# Meeting a Mixed Surface: Mutations in a Minibinder for an HMA Domain

The target is an HMA domain-containing protein from Thiomicrospira. The site is a chemical mixture: greasy V35, V38, V41, P42 and V61 lie among charged R43, E45, K58, D60 and R62. A binder must cover the first group without leaving the second unpaired.

Target sequence: MTTKPNAWIAGIVLSLSSLSMQAAEQTYEIQIGGVTCVSCVPRAEAEFKKMDGVKSIKTDVRKGEVSICTDGSIQFTEEQLNTIFRQRGFAFKSMTTKEGCV

The starting minibinder has 76 residues, and its helices 1 and 3 do most of the work. In helix 1, L5, I6 and Y9 cover the target's V38, S39, V41 and P42. E2 pairs with R43 and E16 with K58, while Y17 hydrogen-bonds to D60 and the backbone of V61. K12 sits close to K49, a like charge. In helix 3, N65 hydrogen-bonds to the backbone of V38, and L68 rests in the greasy patch.

Starting design: DEIKLIIEYQIKLIIEYGPKNPKIGIVLIITTIIIYILYLYVKKNGKKDPELEKKVLKIAEKLGNFDLKMIQNAPQ

Here is the predicted structure of the unmutated complex.
Amino acid sequence: MTTKPNAWIAGIVLSLSSLSMQAAEQTYEIQIGGVTCVSCVPRAEAEFKKMDGVKSIKTDVRKGEVSICTDGSIQFTEEQLNTIFRQRGFAFKSMTTKEGCV
Amino acid sequence: DEIKLIIEYQIKLIIEYGPKNPKIGIVLIITTIIIYILYLYVKKNGKKDPELEKKVLKIAEKLGNFDLKMIQNAPQ
Repeated sequence: MTTKPNAWIAGIVLSLSSLSMQAAEQTYEIQIGGVTCVSCVPRAEAEFKKMDGVKSIKTDVRKGEVSICTDGSIQFTEEQLNTIFRQRGFAFKSMTTKEGCV
Repeated sequence: DEIKLIIEYQIKLIIEYGPKNPKIGIVLIITTIIIYILYLYVKKNGKKDPELEKKVLKIAEKLGNFDLKMIQNAPQ
């Protein structure tokens, strides 16, 4: 146990992984139902823009897709986004994450 | 403030969808002008009549929702 380098390497890897995730930009692509409420879009976007770590947000009402660019300081789970969108009158369908923002 | 948010979003829709489909662009511009005129009316008279803002907001929402339907139903 004490002679294995794995414990030392595991500690370094965990530290590096945490730093990398906080530094890496990510884009969350959320599929939503058809948007029927014009005021719901800017209201929801404003709520996300208030969050520390959200760099930008865009809604494509034709595709029913919301794109959220983060700076890596905040991590959204599918459950969190589901709750946020449903509370604001959107029908959450699915979520994917991409590395980087565009 | 809610009416202003709708107007700002309508402008974004004009910029994004207007060049791709001029018929959509024209309708978006007309509805945005109507909502803006109503917004100016609310700014001038809204403090005297609190129900005015509610009525104008309902109209602005109906116009904006119509525009969303139009965008979603338009051919690519």

Nothing here was measured in a laboratory: the structures and the outcomes are all computed. Each candidate is compared with the template, the best design so far.

## E2R, Q10F and Q76H

What happens when helix 1 takes E2R and Q10F while the C-terminal loop takes Q76H?

Result: the candidate ranks far worse, and the template stays. E2 had a salt bridge with the target's R43, Q10 only grazed V38, and Q76 lay against R62. The new side chains have no reliable predicted placement. One likely problem is that R2 would bring positive charge to positive R43.

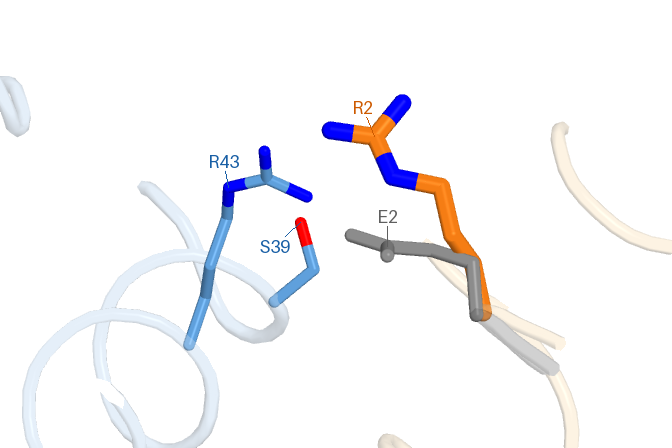
Close-up of E2R, with the old side chain gray, the new one orange, and the target's S39 and R43 blue. Only one of the repeated predictions is pictured each time, with dashes for its possible hydrogen bonds; the description keeps to bonds found in a majority of the models.

## K20D and E61L

Can the template gain from K20D, late in helix 1, and E61L, in helix 3?

Result: yes, it ranks better and becomes the template. K20 had no steady partner, whereas D20 forms a salt bridge with the target's R62, a natural match of opposite charges. L61, like E61, only grazes V38 and S39. E2 also gains a hydrogen bond to S39, while I71 lets go of R62 and Q72 loses its bond to V61. The two mutations are not separated.

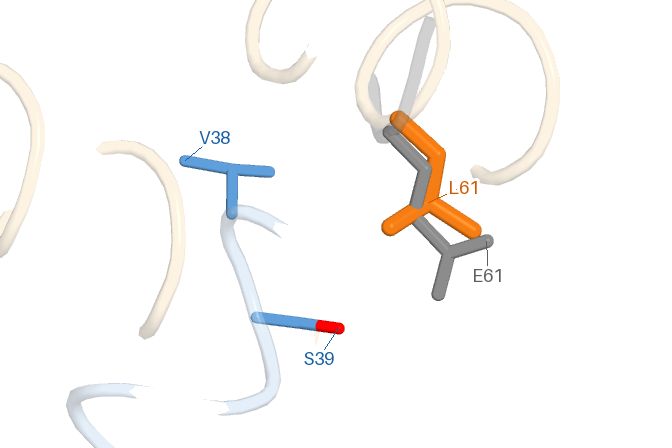
Close-up of E61L, with the target's V38 and S39.

## L13F and L61P

Does a larger ring at position 13 of helix 1 help, when helix 3 also receives L61P?

Result: predicted affinity falls sharply, so the template is kept. F13 does press on the target's V38 and V61, where L13 had only light contact with V61. But Y9 shifts from V38 towards E45, and D20 loses its salt bridge with R62. Proline fits poorly inside a helix, which may be part of the trouble.

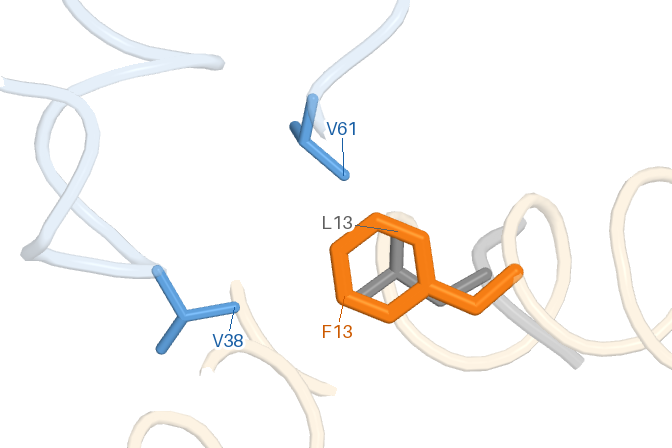
Close-up of L13F, with the target's V38 and V61.

## L5W and N65F

How does the template respond to two big aromatic side chains, L5W in helix 1 and N65F in helix 3?

Result: it ranks far worse and is not carried forward. L5 had covered the target's P42, and N65 had hydrogen-bonded to the backbone of V38. Neither replacement settles in the model. Phenylalanine's side chain cannot make that hydrogen bond, a plausible part of the loss.

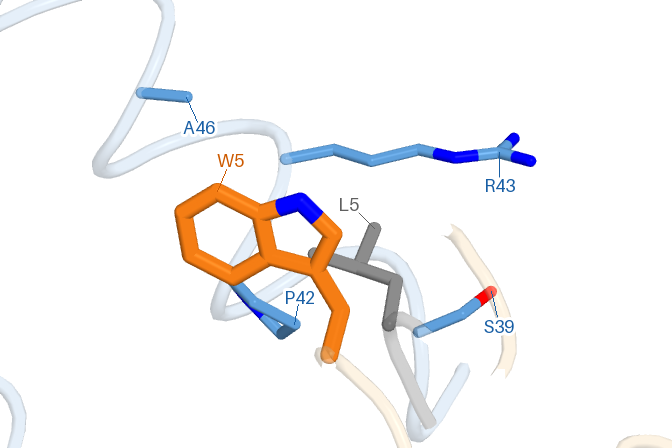
Close-up of L5W, with the target's S39, P42, R43 and A46.

## Y9I and Q72E

Could a compact greasy residue serve at position 9 of helix 1, alongside Q72E in helix 3?

Result: predicted affinity drops a long way, and the template stands. Y9 had spread over the target's V38, V41 and P42, and Q72 had hydrogen-bonded to the backbone of V35. The model places neither new residue dependably. Isoleucine is smaller than tyrosine and may cover less of the patch, though Q72E could matter too.

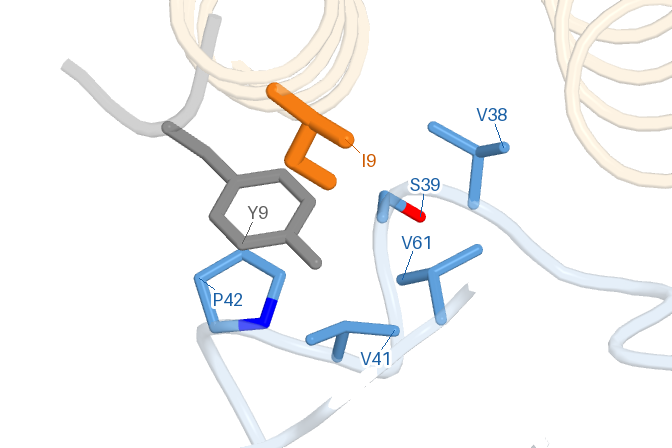
Close-up of Y9I, with the target's V38, S39, V41, P42 and V61.

## K4I, I37K and K43E

What do K4I in helix 1 and I37K with K43E in helix 2 do to the ranking?

Result: the candidate ranks better and becomes the new template. None of these positions has a steady contact with the target, before or after. The contacts therefore don't explain the gain, and nothing shows which mutation matters.

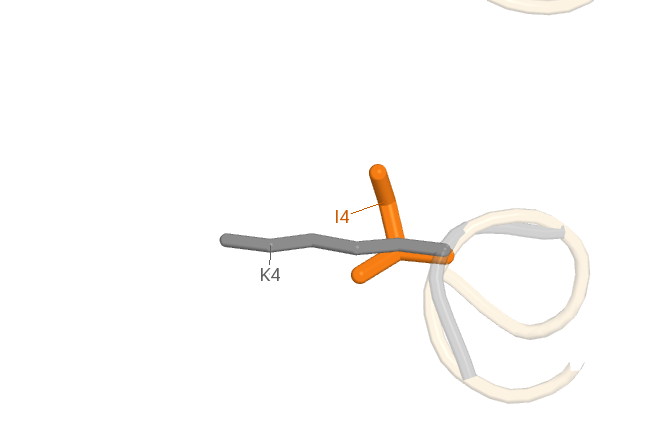
Close-up of K4I, with no target residue close enough to be drawn.

## Y17I and N65L

Can greasy side chains stand in for polar ones at Y17 in helix 1 and N65 in helix 3?

Result: this ranks far worse, leaving the template in place. Y17 had hydrogen-bonded to the target's D60 and the backbone of V61 while resting on V61 and R62; N65 had bonded to the backbone of V38. I17 and L65 lack a trustworthy modelled position. Neither side chain can hydrogen-bond, which probably hurts.

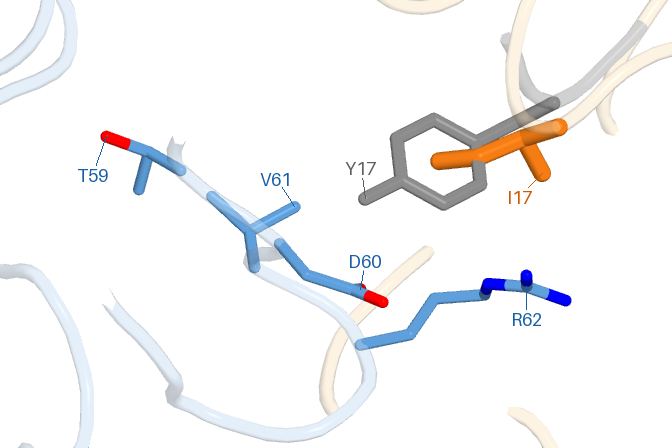
Close-up of Y17I, with the target's T59, D60, V61 and R62.

## Y9R and L61E

What if charge arrives at both Y9 in helix 1 and L61 in helix 3?

Result: predicted affinity falls heavily, and the template is unchanged. Y9 had covered the target's V38, V41 and P42, and L61 had lightly touched V38 and S39. The replacements have no dependable placement. Arginine's charge likely suits that greasy patch badly, though L61E is not ruled out as a cause.

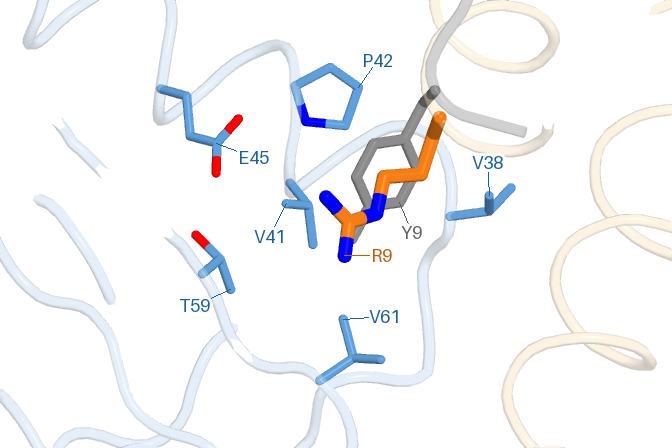
Close-up of Y9R, with the target's V38, V41, P42, E45, T59 and V61.

## E2W and L61K

Is a broad aromatic a fair trade for the acid at position 2 of helix 1, with L61K added in helix 3?

Result: no, the candidate ranks far worse and the template remains. W2 still lies against the target's R43, but the salt bridge and the contacts with S39 are gone. K61 keeps only a slight touch on V38. Tryptophan has no negative charge to offer R43, a likely weakness.

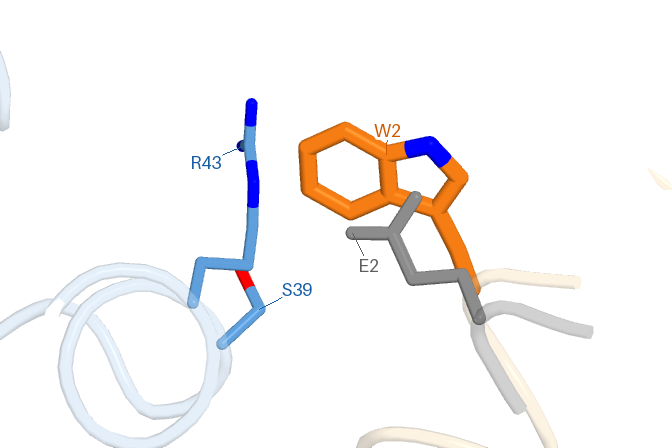
Close-up of E2W, with the target's S39 and R43.

## E8D and K12E

Helix 1 now changes twice, with E8D and K12E: does the template improve?

Result: it ranks better, and the candidate becomes the template. K12 had sat near the target's K49, an unfavorable pairing, but E12 sits near E45, which is no friendlier. D8, like E8, has no steady contact, and Q72 now also rests on V61. The contacts leave the source of the gain open.

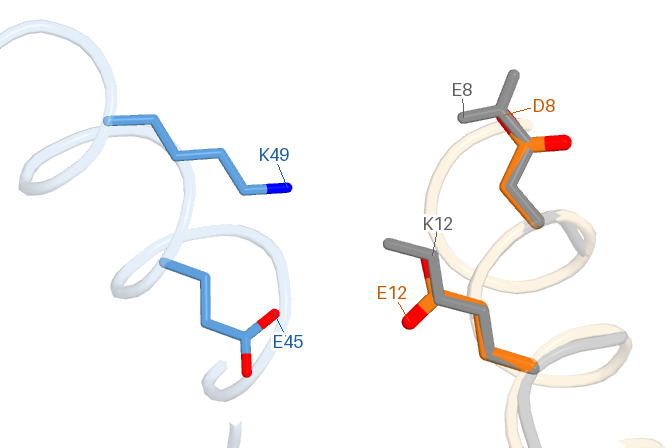
Close-up of K12E and E8D, with the target's E45 and K49.

## Y9K, E16S and Y17N

How much can helix 1 absorb if Y9K, E16S and Y17N arrive together?

Result: predicted affinity falls sharply, and the template holds. Y9 had covered the target's V38, V41 and P42, E16 had paired with K58, and Y17 had bonded to D60 and V61. All three replacements lack a firm modelled position. Serine has no charge to pair with K58, one probable cost among several.

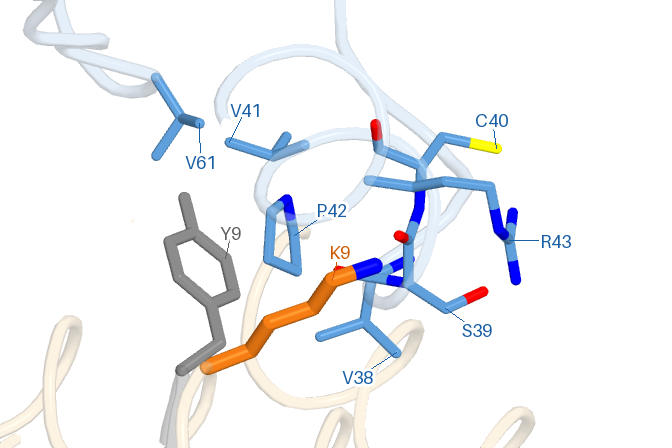
Close-up of Y9K, laid onto the earlier design's pose, with the target's V38, S39, C40, V41, P42, R43 and V61.

## L5Y, Y17M and L61F

Does it pay to reshuffle bulk, with L5Y and Y17M in helix 1 and L61F in helix 3?

Result: the candidate ranks far worse, so it is dropped. L5 had rested on the target's P42 and R43, L61 had only grazed V38 and S39, and Y17 had made its two hydrogen bonds. The new residues have no settled prediction. Methionine lacks tyrosine's hydroxyl, so those bonds would probably be lost.

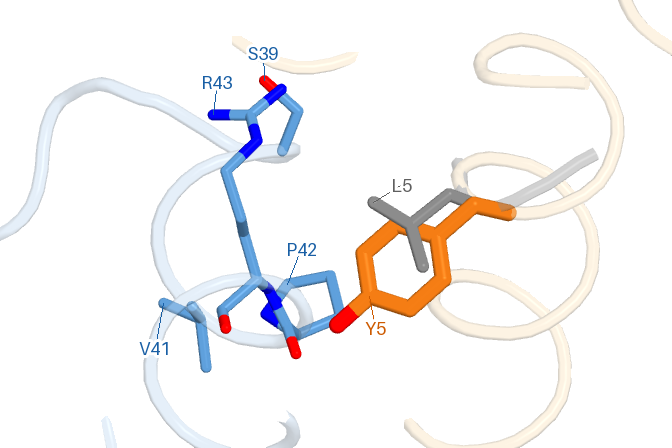
Close-up of L5Y, laid onto the earlier design's pose, with the target's S39, V41, P42 and R43.

## Y17Q and L68M

Can a polar but non-aromatic residue replace Y17 in helix 1, while helix 3 takes L68M?

Result: it ranks worse, and the template stays. Q17 merely grazes the target's R62, having lost the bonds to D60 and V61. M68 keeps V35, V38 and V61 but not C37. I71 gains R62, while Q72 loses V61. Glutamine is polar but has no ring to lay on V61 and R62, which may be why it holds on poorly.

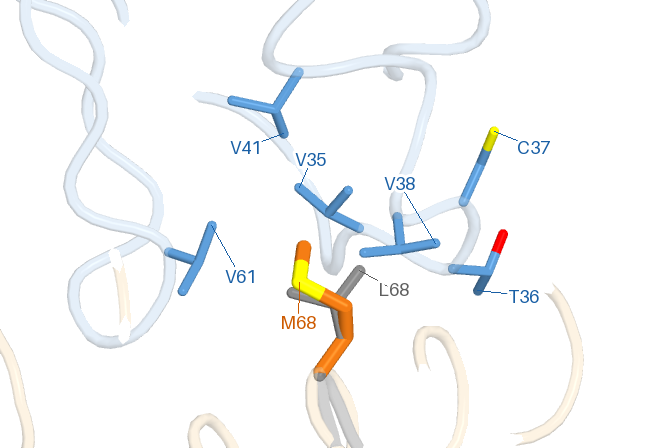
Close-up of L68M, with the target's V35, T36, C37, V38, V41 and V61.

## E2F and Y17R

What follows when helix 1 takes E2F near its start and Y17R further along?

Result: predicted affinity falls a long way, and the template is retained. E2 had bonded to the target's S39 and paired with R43, and Y17 had held D60, V61 and R62. Neither new side chain can be placed with any assurance. Phenylalanine cannot replace the negative charge facing R43, a likely factor.

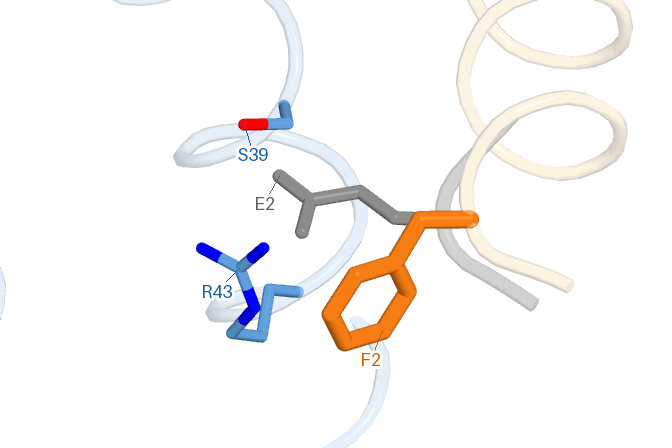
Close-up of E2F, laid onto the earlier design's pose, with the target's S39 and R43.

## Y9F, Y17F and L61V

How much do two hydroxyl groups matter, if Y9F and Y17F in helix 1 come with L61V in helix 3?

Result: the candidate ranks far worse, and the template stands. F9 keeps the target's V38, V41 and P42 and adds V61. F17 still rests on V61 and R62 but loses both hydrogen bonds, as expected without a hydroxyl. That loss may weigh most, though the three mutations are not separated.

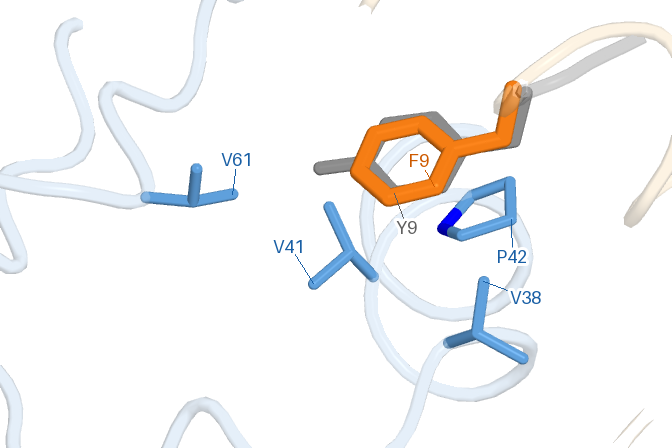
Close-up of Y9F, with the target's V38, V41, P42 and V61.

## E2Y and N65L

Would tyrosine work at position 2 of helix 1, with N65L in helix 3?

Result: it ranks far worse and is set aside. E2 had bridged to the target's R43 and bonded to S39; N65 had bonded to the backbone of V38. The model is unsure of both replacements. Tyrosine is polar but normally uncharged, so it probably answers R43 less well.

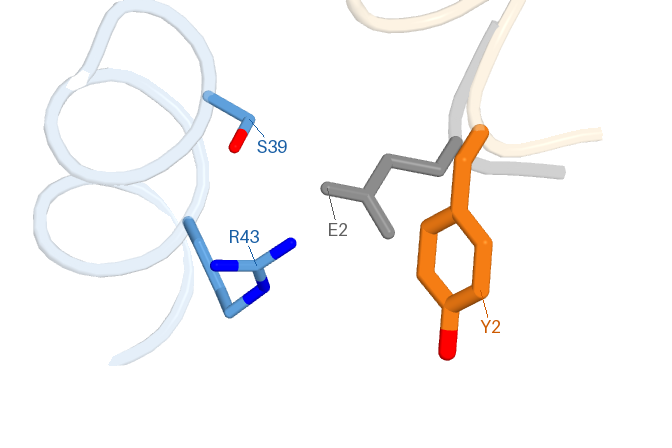
Close-up of E2Y, laid onto the earlier design's pose, with the target's S39 and R43.

## L5M, N65T and Q76K

Are gentler swaps tolerated: L5M in helix 1, N65T in helix 3 and Q76K in the loop?

Result: predicted affinity falls sharply, and the template is kept. Yet M5 holds the target's P42 and R43 and adds S39, while T65 trades the backbone of V38 for that of T36. K76 still lies on R62, where two positive charges may repel. The contacts alone hardly account for so large a drop.

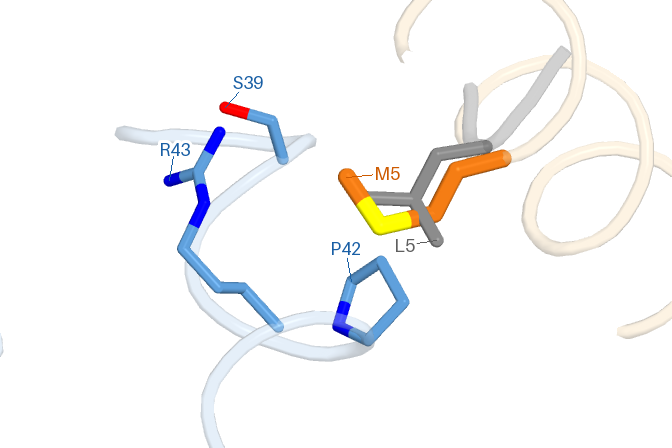
Close-up of L5M, with the target's S39, P42 and R43.

## Y17D and L61I

Finally, can a short acid take over from Y17 in helix 1, with L61I in helix 3?

Result: the candidate ranks far worse, and the template stays. Y17 had bonded to the target's D60 and V61 and lain across R62, while L61 had only grazed V38 and S39. Neither new residue gets a secure predicted position. D17 would set one negative charge near another, D60, a probable penalty.

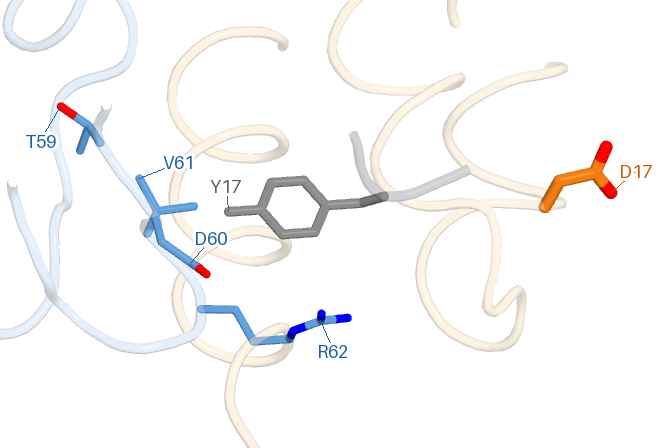
Close-up of Y17D, laid onto the earlier design's pose, with the target's T59, D60, V61 and R62.

## The best design

The overall best is the template that came out of E8D and K12E. It also carries K20D, E61L, K4I, I37K and K43E, and it ranks far better than the starting design.

Final design: DEIILIIDYQIELIIEYGPDNPKIGIVLIITTIIIYKLYLYVEKNGKKDPELEKKVLKIALKLGNFDLKMIQNAPQ

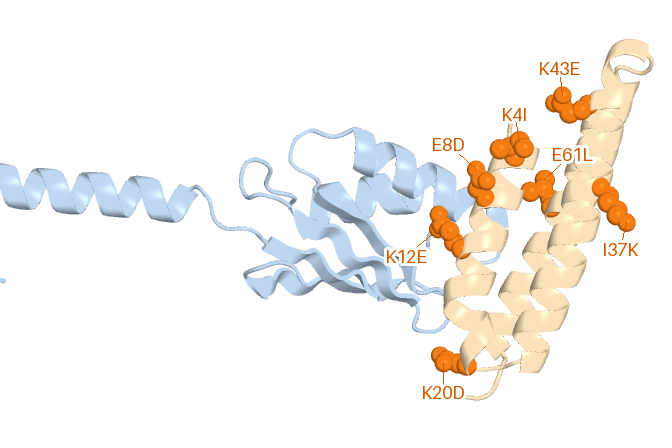
The whole final complex, with the target pale blue, the binder pale orange, and the side chains that differ from the start as orange spheres.

## What this target wants from a binder

The predictions favor a helix 1 that alternates grease and charge. Position 2 wants an acid facing the target's R43; arginine and three aromatics all rank far worse there, each with a partner mutation. Position 5 favors leucine over P42, and position 9 favors tyrosine over V38, V41 and P42. Even phenylalanine at 9 fares badly, though in company that may be to blame.

Y17 looks like the most demanding position: its ring covers V61 and R62 while its hydroxyl group can hydrogen-bond, and no replacement matches it. An acid at 16 suits K58, and one at 20 suits R62.

In helix 3, N65 is best kept for its bond to the target's backbone, and L68 for its greasy contacts. Position 61 is unclear, since its mutations always came with others. The gains at positions without steady contacts are real in the ranking but unexplained.

What to avoid, on these predictions, is positive charge near R43 or R62, charge over the greasy patch, and greasy side chains where a hydrogen bond is needed.